# Fitting a minibinder to a minor tail protein

An exposed strand poses a chemical problem: its backbone groups can already hydrogen-bond to water, so a binder must replace those bonds while fitting the side chains around them. The target here, a minor tail protein, offers such a strand amid hydrophobic patches and polar loops. All structures and binding effects below are computed predictions, not measurements.

Target: MANALYDKGREKFLTGDIDWLNDNIKAYLIDVADYTVDLANDEFLDDIPSGAIVATSINLTSKTATSGVADAENVVFTLVEGDQSEAVVLAKDTGTAGTSPLIAYIDNATGLPVTPNGGDITVVWDNGGNKIFKL

Starting binder, 87 residues: SLAEVEALLSPEVLRRLDEYAREIFRRLISKFGNGVDPPEFEEEAYREFKRVVREKIGGDYSEEELRKMFEWFLARYGYVILPPDWQ

Here is the predicted structure of the unmutated complex.
Amino acid sequence: MANALYDKGREKFLTGDIDWLNDNIKAYLIDVADYTVDLANDEFLDDIPSGAIVATSINLTSKTATSGVADAENVVFTLVEGDQSEAVVLAKDTGTAGTSPLIAYIDNATGLPVTPNGGDITVVWDNGGNKIFKL
Amino acid sequence: SLAEVEALLSPEVLRRLDEYAREIFRRLISKFGNGVDPPEFEEEAYREFKRVVREKIGGDYSEEELRKMFEWFLARYGYVILPPDWQ
Repeated sequence: MANALYDKGREKFLTGDIDWLNDNIKAYLIDVADYTVDLANDEFLDDIPSGAIVATSINLTSKTATSGVADAENVVFTLVEGDQSEAVVLAKDTGTAGTSPLIAYIDNATGLPVTPNGGDITVVWDNGGNKIFKL
Repeated sequence: SLAEVEALLSPEVLRRLDEYAREIFRRLISKFGNGVDPPEFEEEAYREFKRVVREKIGGDYSEEELRKMFEWFLARYGYVILPPDWQ
């Protein structure tokens, strides 16, 4: 299973470079025909070719981090067009792809692969004990 | 296909399905937001979809027609449901 945190994202949680509560965190819908994930070495959003990003969400809202458990409201990709997409990536958005740290890569989820048809695509986080993920 | 379903349904029915789509999925997400297997989600979603069609849209549709309407509904409103406990 390829669902995992990026190693460089784990590192940045430990160094304090990613603040789940206070940073802008976004979801990205990814067409993996143009992107082969490298969980050990990928570090910033510009390691993902811009052509592989089919949709970008707004900032996640209502974030919590209690006991190391990351949660947020479900998030929507609005009016999505483009290629079939096989993954969702989480990243901190600094406004510049080359300084926007990658956090998580998800390619095993109900509804993936998804083929956009001009409508919304909703990302539903799990509501069990580990929520989105637990550090 | 979406084109085939759209040919079977009037524009007004499609507009009404769009109108109720967010309500349907909001209710399903609140009911199944943690760890639901894909078949259980789709089965319950289909039951809720049929209920909304009967109550809010009306009309007499066969099971085959309702299934095609549901396929249109799912194809138009995508969901990605993360599994529990992957990290």

Initially, binder Gly78, Val80 and Leu82 pair with the target backbone at Asp120, Thr122 and Val124. Binder Arg22 forms a salt bridge with target Asp120, while binder Trp86 lies against a patch that includes target Leu5 and Phe133. Each mutant is made from the working design, the best so far, and compared with it.

## L2N/G33H/G78Y

Problem: If built, would L2N/G33H/G78Y outdo the starting design?

Solution: Probably not; it is predicted to fall short. No reliable pose emerges. Tyrosine may disturb the backbone pairing made by binder Gly78, the only one of these residues previously in steady contact.

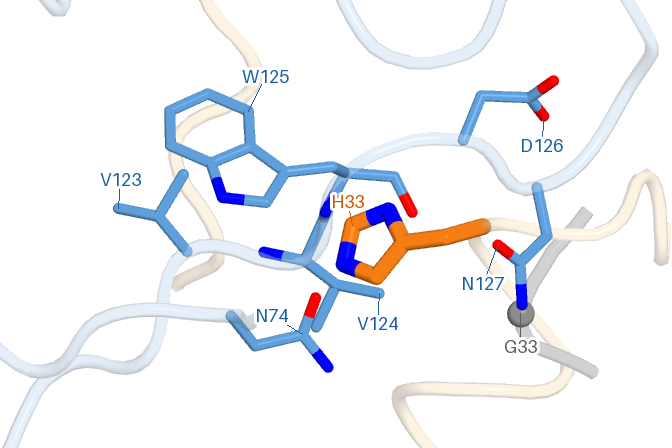
G33H overlaid on the earlier pose, with the old side chain gray, the new one orange and target residues, including Val124 and Trp125, blue. Only one of the repeated predictions is pictured each time, with dashes for its possible hydrogen bonds; the discussion ignores those that don't recur across predictions.

## R76I/I81R

Problem: How does R76I/I81R fare against the working design?

Solution: About equally, by prediction, and it is not kept. Binder Arg76 only grazes the target beforehand, while Ile81 rests on target Thr110 and Val124. The mutant's placement is uncertain, so contacts cannot explain the tie.

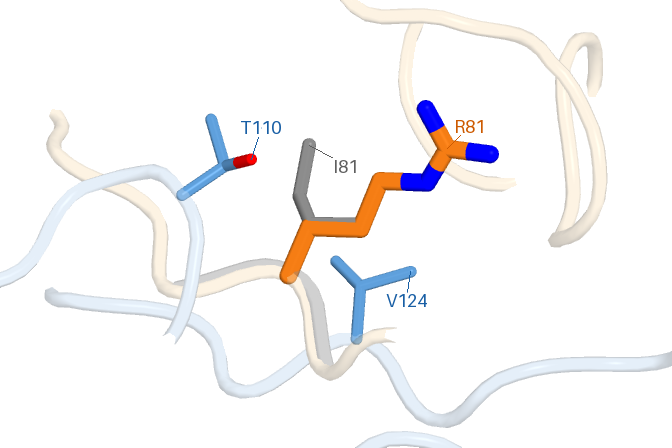
I81R beside target Thr110 and Val124.

## L2M/N34Y/L82H

Problem: After L2M/N34Y/L82H, does the binder bind more or less avidly?

Solution: Far more avidly, the prediction says, and this becomes the working design. Binder Leu82 lies against target Ile106 and Trp125; the more polar His82 instead hydrogen-bonds to target Asp126 and pairs backbones with Thr110. Binder position 34 moves from target Asn127 to Val124, a suitable surface for an aromatic ring, while binder Met2 merely brushes target Asn117.

The pose also shifts, with binder Arg76 replacing Gly78 as the backbone partner of target Asp120. No single mutation can claim the gain.

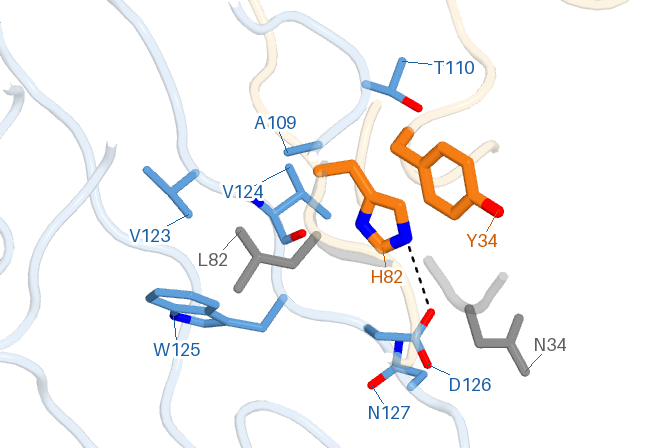
L82H and N34Y near target Thr110, Val124 and Asp126.

## S30E/Y79Q

Problem: Would S30E/Y79Q strengthen the grip?

Solution: No, the modelled grip weakens. Like the tyrosine, binder Gln79 touches target Val114 and Ile121 and pairs with Thr122, but it trades a hydrogen bond to Asn117 for one to the Thr115 backbone. Binder position 30 makes no lasting contact. Either mutation could be responsible.

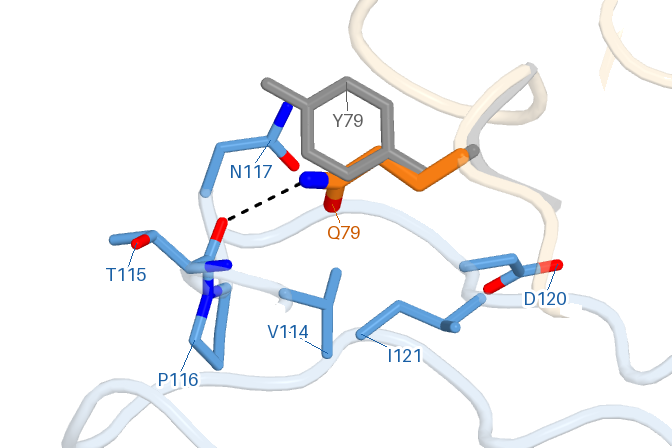
Y79Q near target Val114, Thr115 and Asn117.

## E42D/L74K/Y79Q

Problem: What is the likely effect of E42D/L74K/Y79Q?

Solution: A predicted gain in binding, and all three carry forward. The amide of binder Gln79 now hydrogen-bonds to both target Asn117 and the Thr115 backbone. Binder Asp42 and Lys74 make no steady contact, though binder Arg26 gains a salt bridge to target Asp120. Since Y79Q appears in both a loss and a gain, its companions evidently matter.

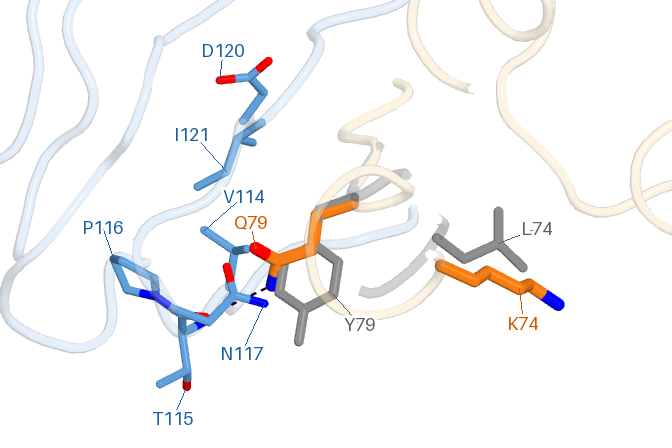
Y79Q and L74K with target Thr115, Asn117 and Ile121.

## R76N/W86F/Q87I

Problem: Would R76N/W86F/Q87I, once built, beat the working design?

Solution: Probably not; it is predicted to fall far short. Binder Asn76 loses arginine's bonds to target Gly118 and Asp120. Binder Phe86 still covers the hydrophobic patch but lacks the indole NH to bond with the target Ile132 backbone, and binder Ile87 scarcely reaches target Lys134. Each loss may contribute.

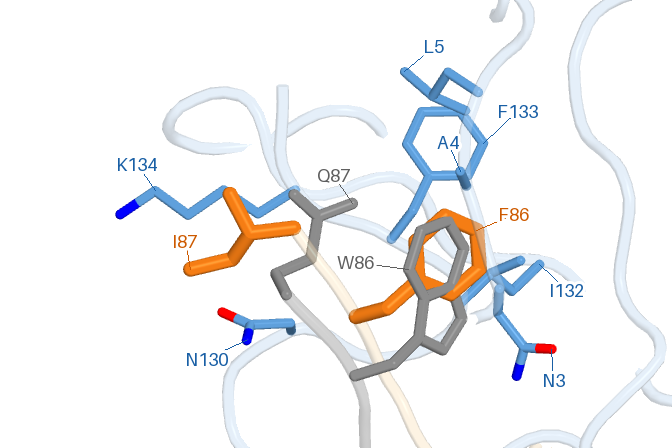
W86F and Q87I near target Leu5, Ile132 and Lys134.

## R76D/Q79S

Problem: In brief, how does R76D/Q79S compare?

Solution: It fares far worse in the prediction, with no dependable pose. Aspartate would put negative charge near target Asp120, and serine may be too short for glutamine's bonds to target Thr115 and Asn117, but both explanations are conjecture.

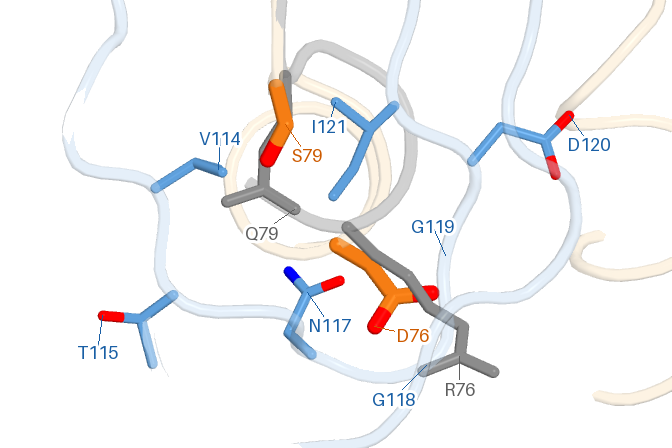
Q79S and R76D with target Thr115, Asn117 and Asp120.

## R22K/R76Y/Q87L

Problem: Is binding more or less avid after R22K/R76Y/Q87L?

Solution: Much less avid, as computed. Binder position 22 switches its salt bridge from target Asp120 to Glu81, and binder Tyr76 and Arg26 also lose their bonds to Asp120. Binder Leu87 only skims target Lys134. Weaker anchoring at both ends of the site is a plausible cause.

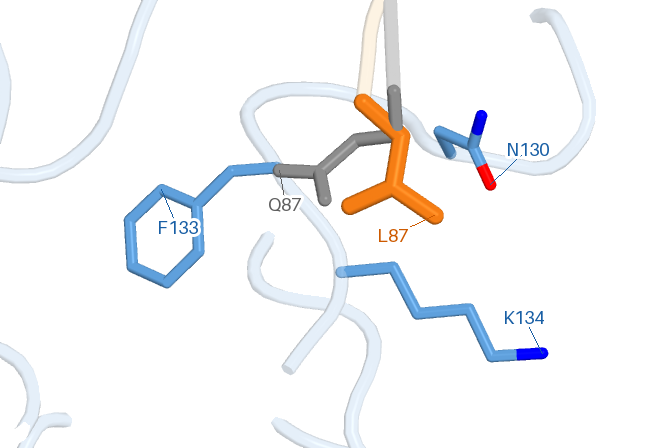
Q87L beside target Asn130, Phe133 and Lys134.

## M2L/P38K

Problem: Would M2L/P38K tighten the binder's hold?

Solution: Yes, predicted binding strengthens, and both are kept, restoring the original Leu2. Neither position steadily touches the target before or after. Binder Pro83 and Pro84 gain packing against target Val123 and Ala109 respectively, suggesting an indirect effect.

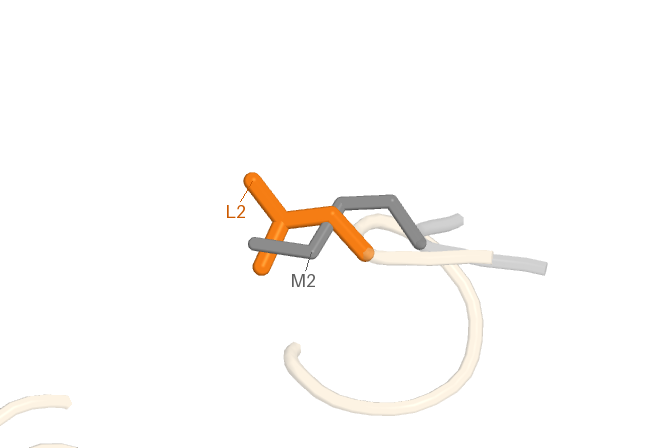
M2L, with no target residue close enough to draw.

## D37S/K56R/L66Y

Problem: What is D37S/K56R/L66Y likely to do?

Solution: A loss in binding is expected. None of these positions holds a target contact, yet the interface rearranges: binder Leu2 reaches target Asn117, while binder Arg26 and Ile29 release target Asp120 and Thr122.

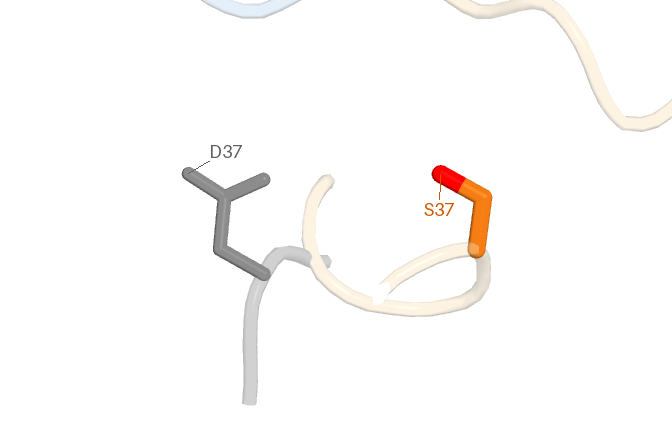
D37S, with the old binder overlaid on the new pose and no target residue nearby.

## D37S/K56R

Problem: Would a D37S/K56R mutant surpass the working design?

Solution: Probably not; they are predicted to be even, so the working design stands. Both positions remain out of steady contact. The tie implicates L66Y in the preceding loss, perhaps because a bulkier ring alters helix packing.

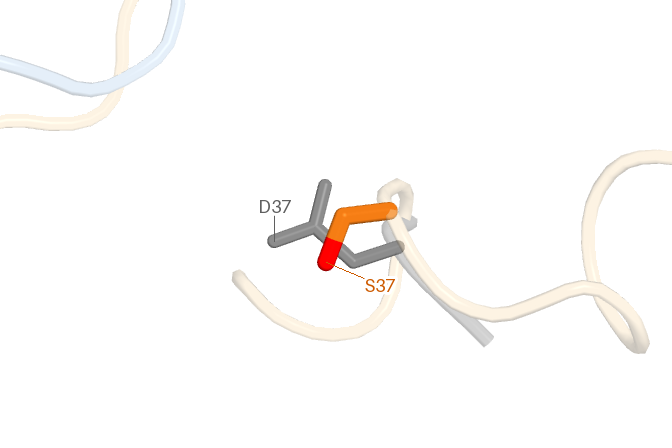
D37S, with no target residue in drawing range.

## D37S/R47E

Problem: How does D37S/R47E fare?

Solution: Worse, by prediction. Neither residue engages the target, but binder Arg26 and Ile29 again lose their contacts. Because D37S is tolerated alongside K56R, suspicion falls on the R47E charge reversal, though the contacts reveal no mechanism.

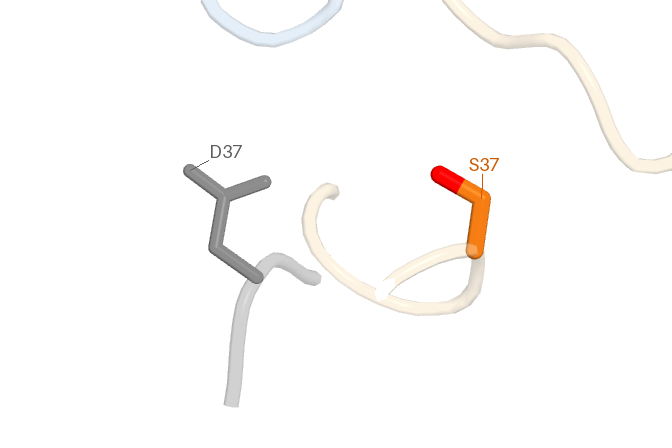
D37S, with the earlier binder placed on the new pose and no target residue close by.

## R76Q/V80Y/D85H

Problem: Does R76Q/V80Y/D85H bind more or less avidly?

Solution: Far less avidly, in the model. Binder Gln76 loses the hydrogen bonds to the target's Asn117 to Asp120 loop, and binder position 80 leaves target Val124 for Thr110. Binder His85 removes a negative charge close to target Asp126, but any relief is apparently outweighed.

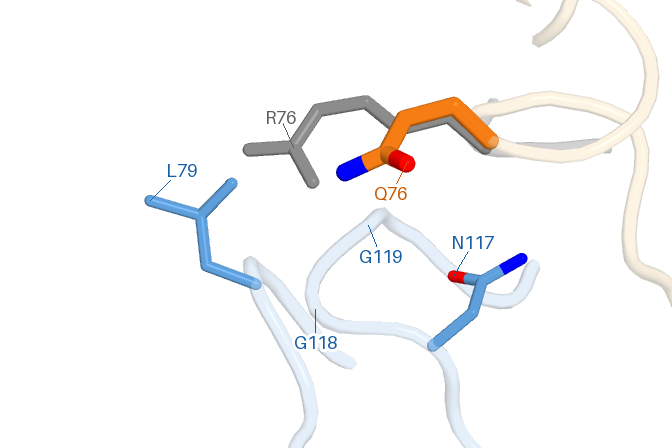
R76Q near target Asn117, Gly118 and Gly119.

## R22H/P83D

Problem: Would R22H/P83D improve the grip?

Solution: No, it is predicted to weaken it. Binder His22 loses the salt bridge to target Asp120. Binder Asp83 gains backbone bonds to target Val124 and Asp126, but sets a charge against hydrophobic Ile106 and Trp125, where shedding water is probably costly.

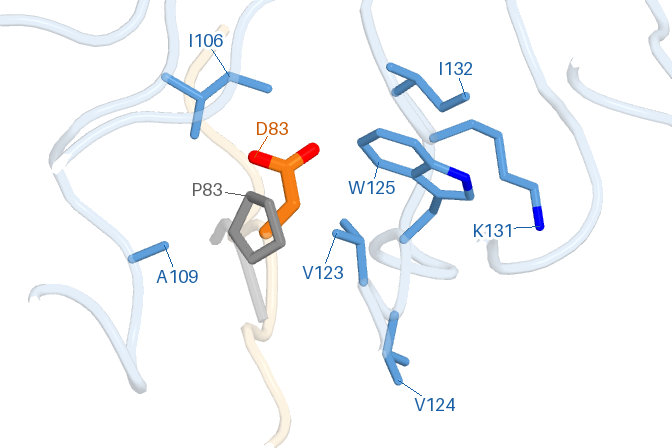
P83D near target Ile106, Val124 and Trp125.

## R76M/Q79S/P83K

Problem: What effect should R76M/Q79S/P83K have?

Solution: A predicted loss in binding. Binder Met76 and Ser79 preserve their backbone pairing but give up hydrogen bonds to the target loop around Asn117. Binder Lys83 adds hydrogen bonds yet, like aspartate, brings a charged residue to target Ile106 and Trp125. New bonds alone do not ensure improvement.

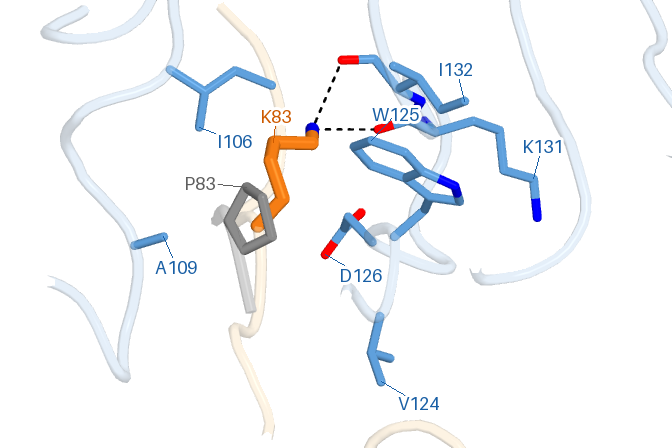
P83K near target Ile106, Trp125 and Ile132.

## D18R/I29M

Problem: If made, would D18R/I29M outperform the working design?

Solution: Probably not; its computed binding falls short. Binder position 18 has no steady partner either way. Position 29 moves from target Thr122 to Val124, and the binder Arg26 salt bridge disappears. Flexible methionine may seat the helix differently from branched isoleucine, although D18R could also contribute.

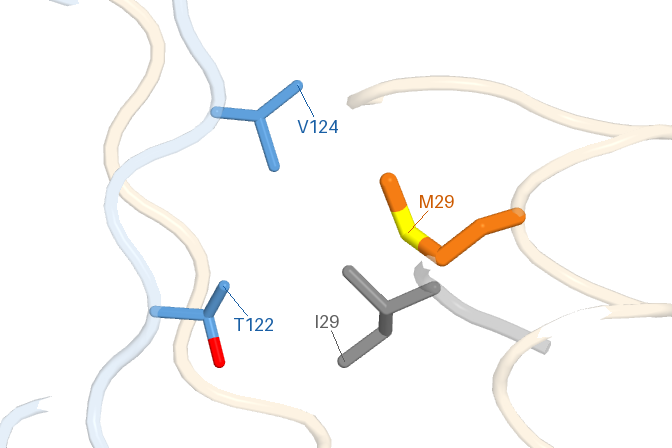
I29M beside target Thr122 and Val124.

## A75V/V80A/P84H

Problem: How does A75V/V80A/P84H measure up?

Solution: It is predicted to fare worse. Binder Val75 retains the backbone bond to target Asn117, and binder His84 adds hydrogen bonds to target Asn108 and Thr110. However, the small binder Ala80 hardly reaches target Val124, and lost packing may outweigh those additions.

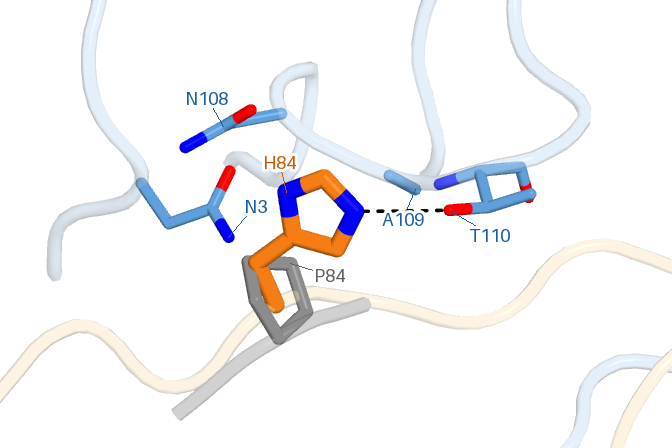
P84H near target Asn108, Ala109 and Thr110.

## G33P/G35A

Problem: After G33P/G35A, is the target bound more or less avidly?

Solution: More avidly, the model suggests, and both mutations are kept. Binder Pro33 settles against target Val124, which glycine only grazes. Binder Ala35 makes no steady contact, but neighbouring Tyr34 gains packing on target Val124 and a hydrogen bond to the Trp125 backbone. Replacing flexible glycines may steady this loop.

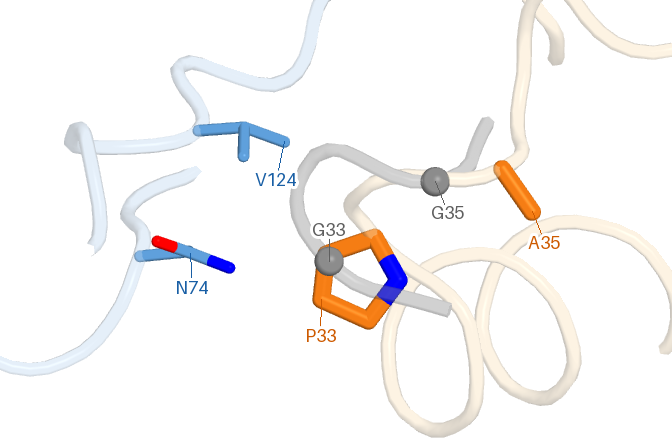
G33P and G35A with target Asn74 and Val124.

## I29V/D37E/Y77L

Problem: Would I29V/D37E/Y77L strengthen binding?

Solution: No, the predicted grip weakens greatly. Binder Val29 still meets target Thr122, and binder Glu37 has no steady partner. Binder Leu77 gains a backbone bond to target Asn117 but loses tyrosine's packing on Gly119 and Asp120. Binder Arg76 also releases target Asn117 and Gly118, so a loosened hold on this loop may explain the drop.

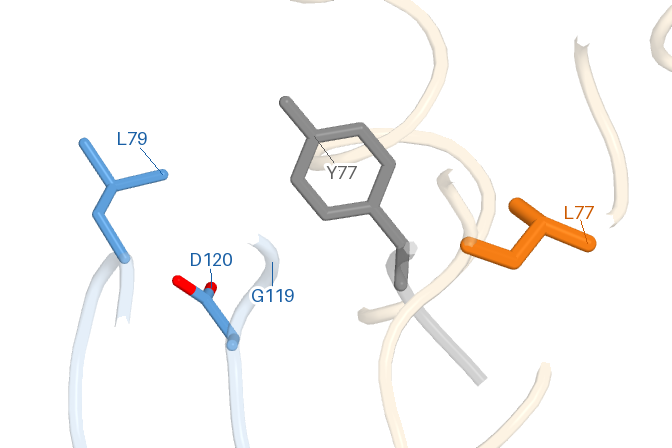
Y77L near target Leu79, Gly119 and Asp120.

## What the target wants

The best design is the working design after G33P/G35A, predicted to bind far better than the start. Altogether it carries G33P/N34Y/G35A/P38K/E42D/L74K/Y79Q/L82H.

Final sequence: SLAEVEALLSPEVLRRLDEYAREIFRRLISKFPYAVDKPEFDEEAYREFKRVVREKIGGDYSEEELRKMFEWFKARYGQVIHPPDWQ

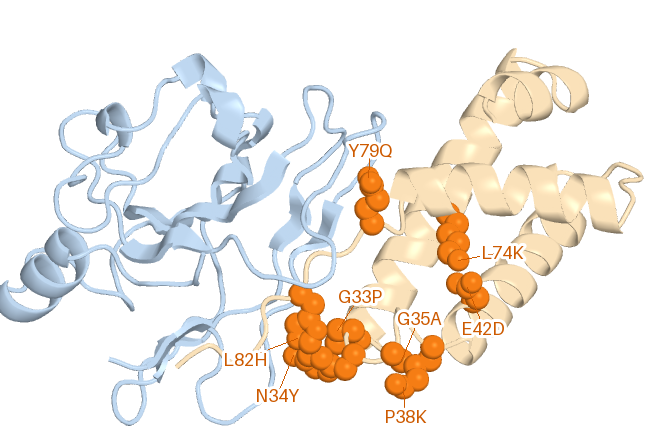
The final complex, with the target pale blue, the binder pale orange and side chains that differ from the start as orange spheres.

The predictions favor a binder segment that pairs with the target strand, here through the backbones of Gln79 and Ile81 against target Thr122 and Val124. Nonpolar surfaces cover that pairing: binder Ile29 meets target Thr122, while binder Pro33, Tyr34 and Val80 gather around target Val124.

At one end, they favor binder Arg22 as a positive partner for target Asp120, with binder Arg76 and Gln79 supplying hydrogen bonds to the adjoining loop and Tyr77 a flat ring against it. At the other, they favor polar binder His82 beside target Asp126, uncharged binder Pro83 against target Ile106 and Trp125, and binder Trp86, which both packs and donates a hydrogen bond, followed by Gln87.

Because the mutations come in groups, these preferences are inferences. The predictions argue against replacing binder Arg76 once it holds the loop, charging position 83, resizing Val80, or giving up Arg22, Tyr77 or Trp86. They also counsel care away from the interface, where a substitution such as L66Y can cost predicted binding without touching the target.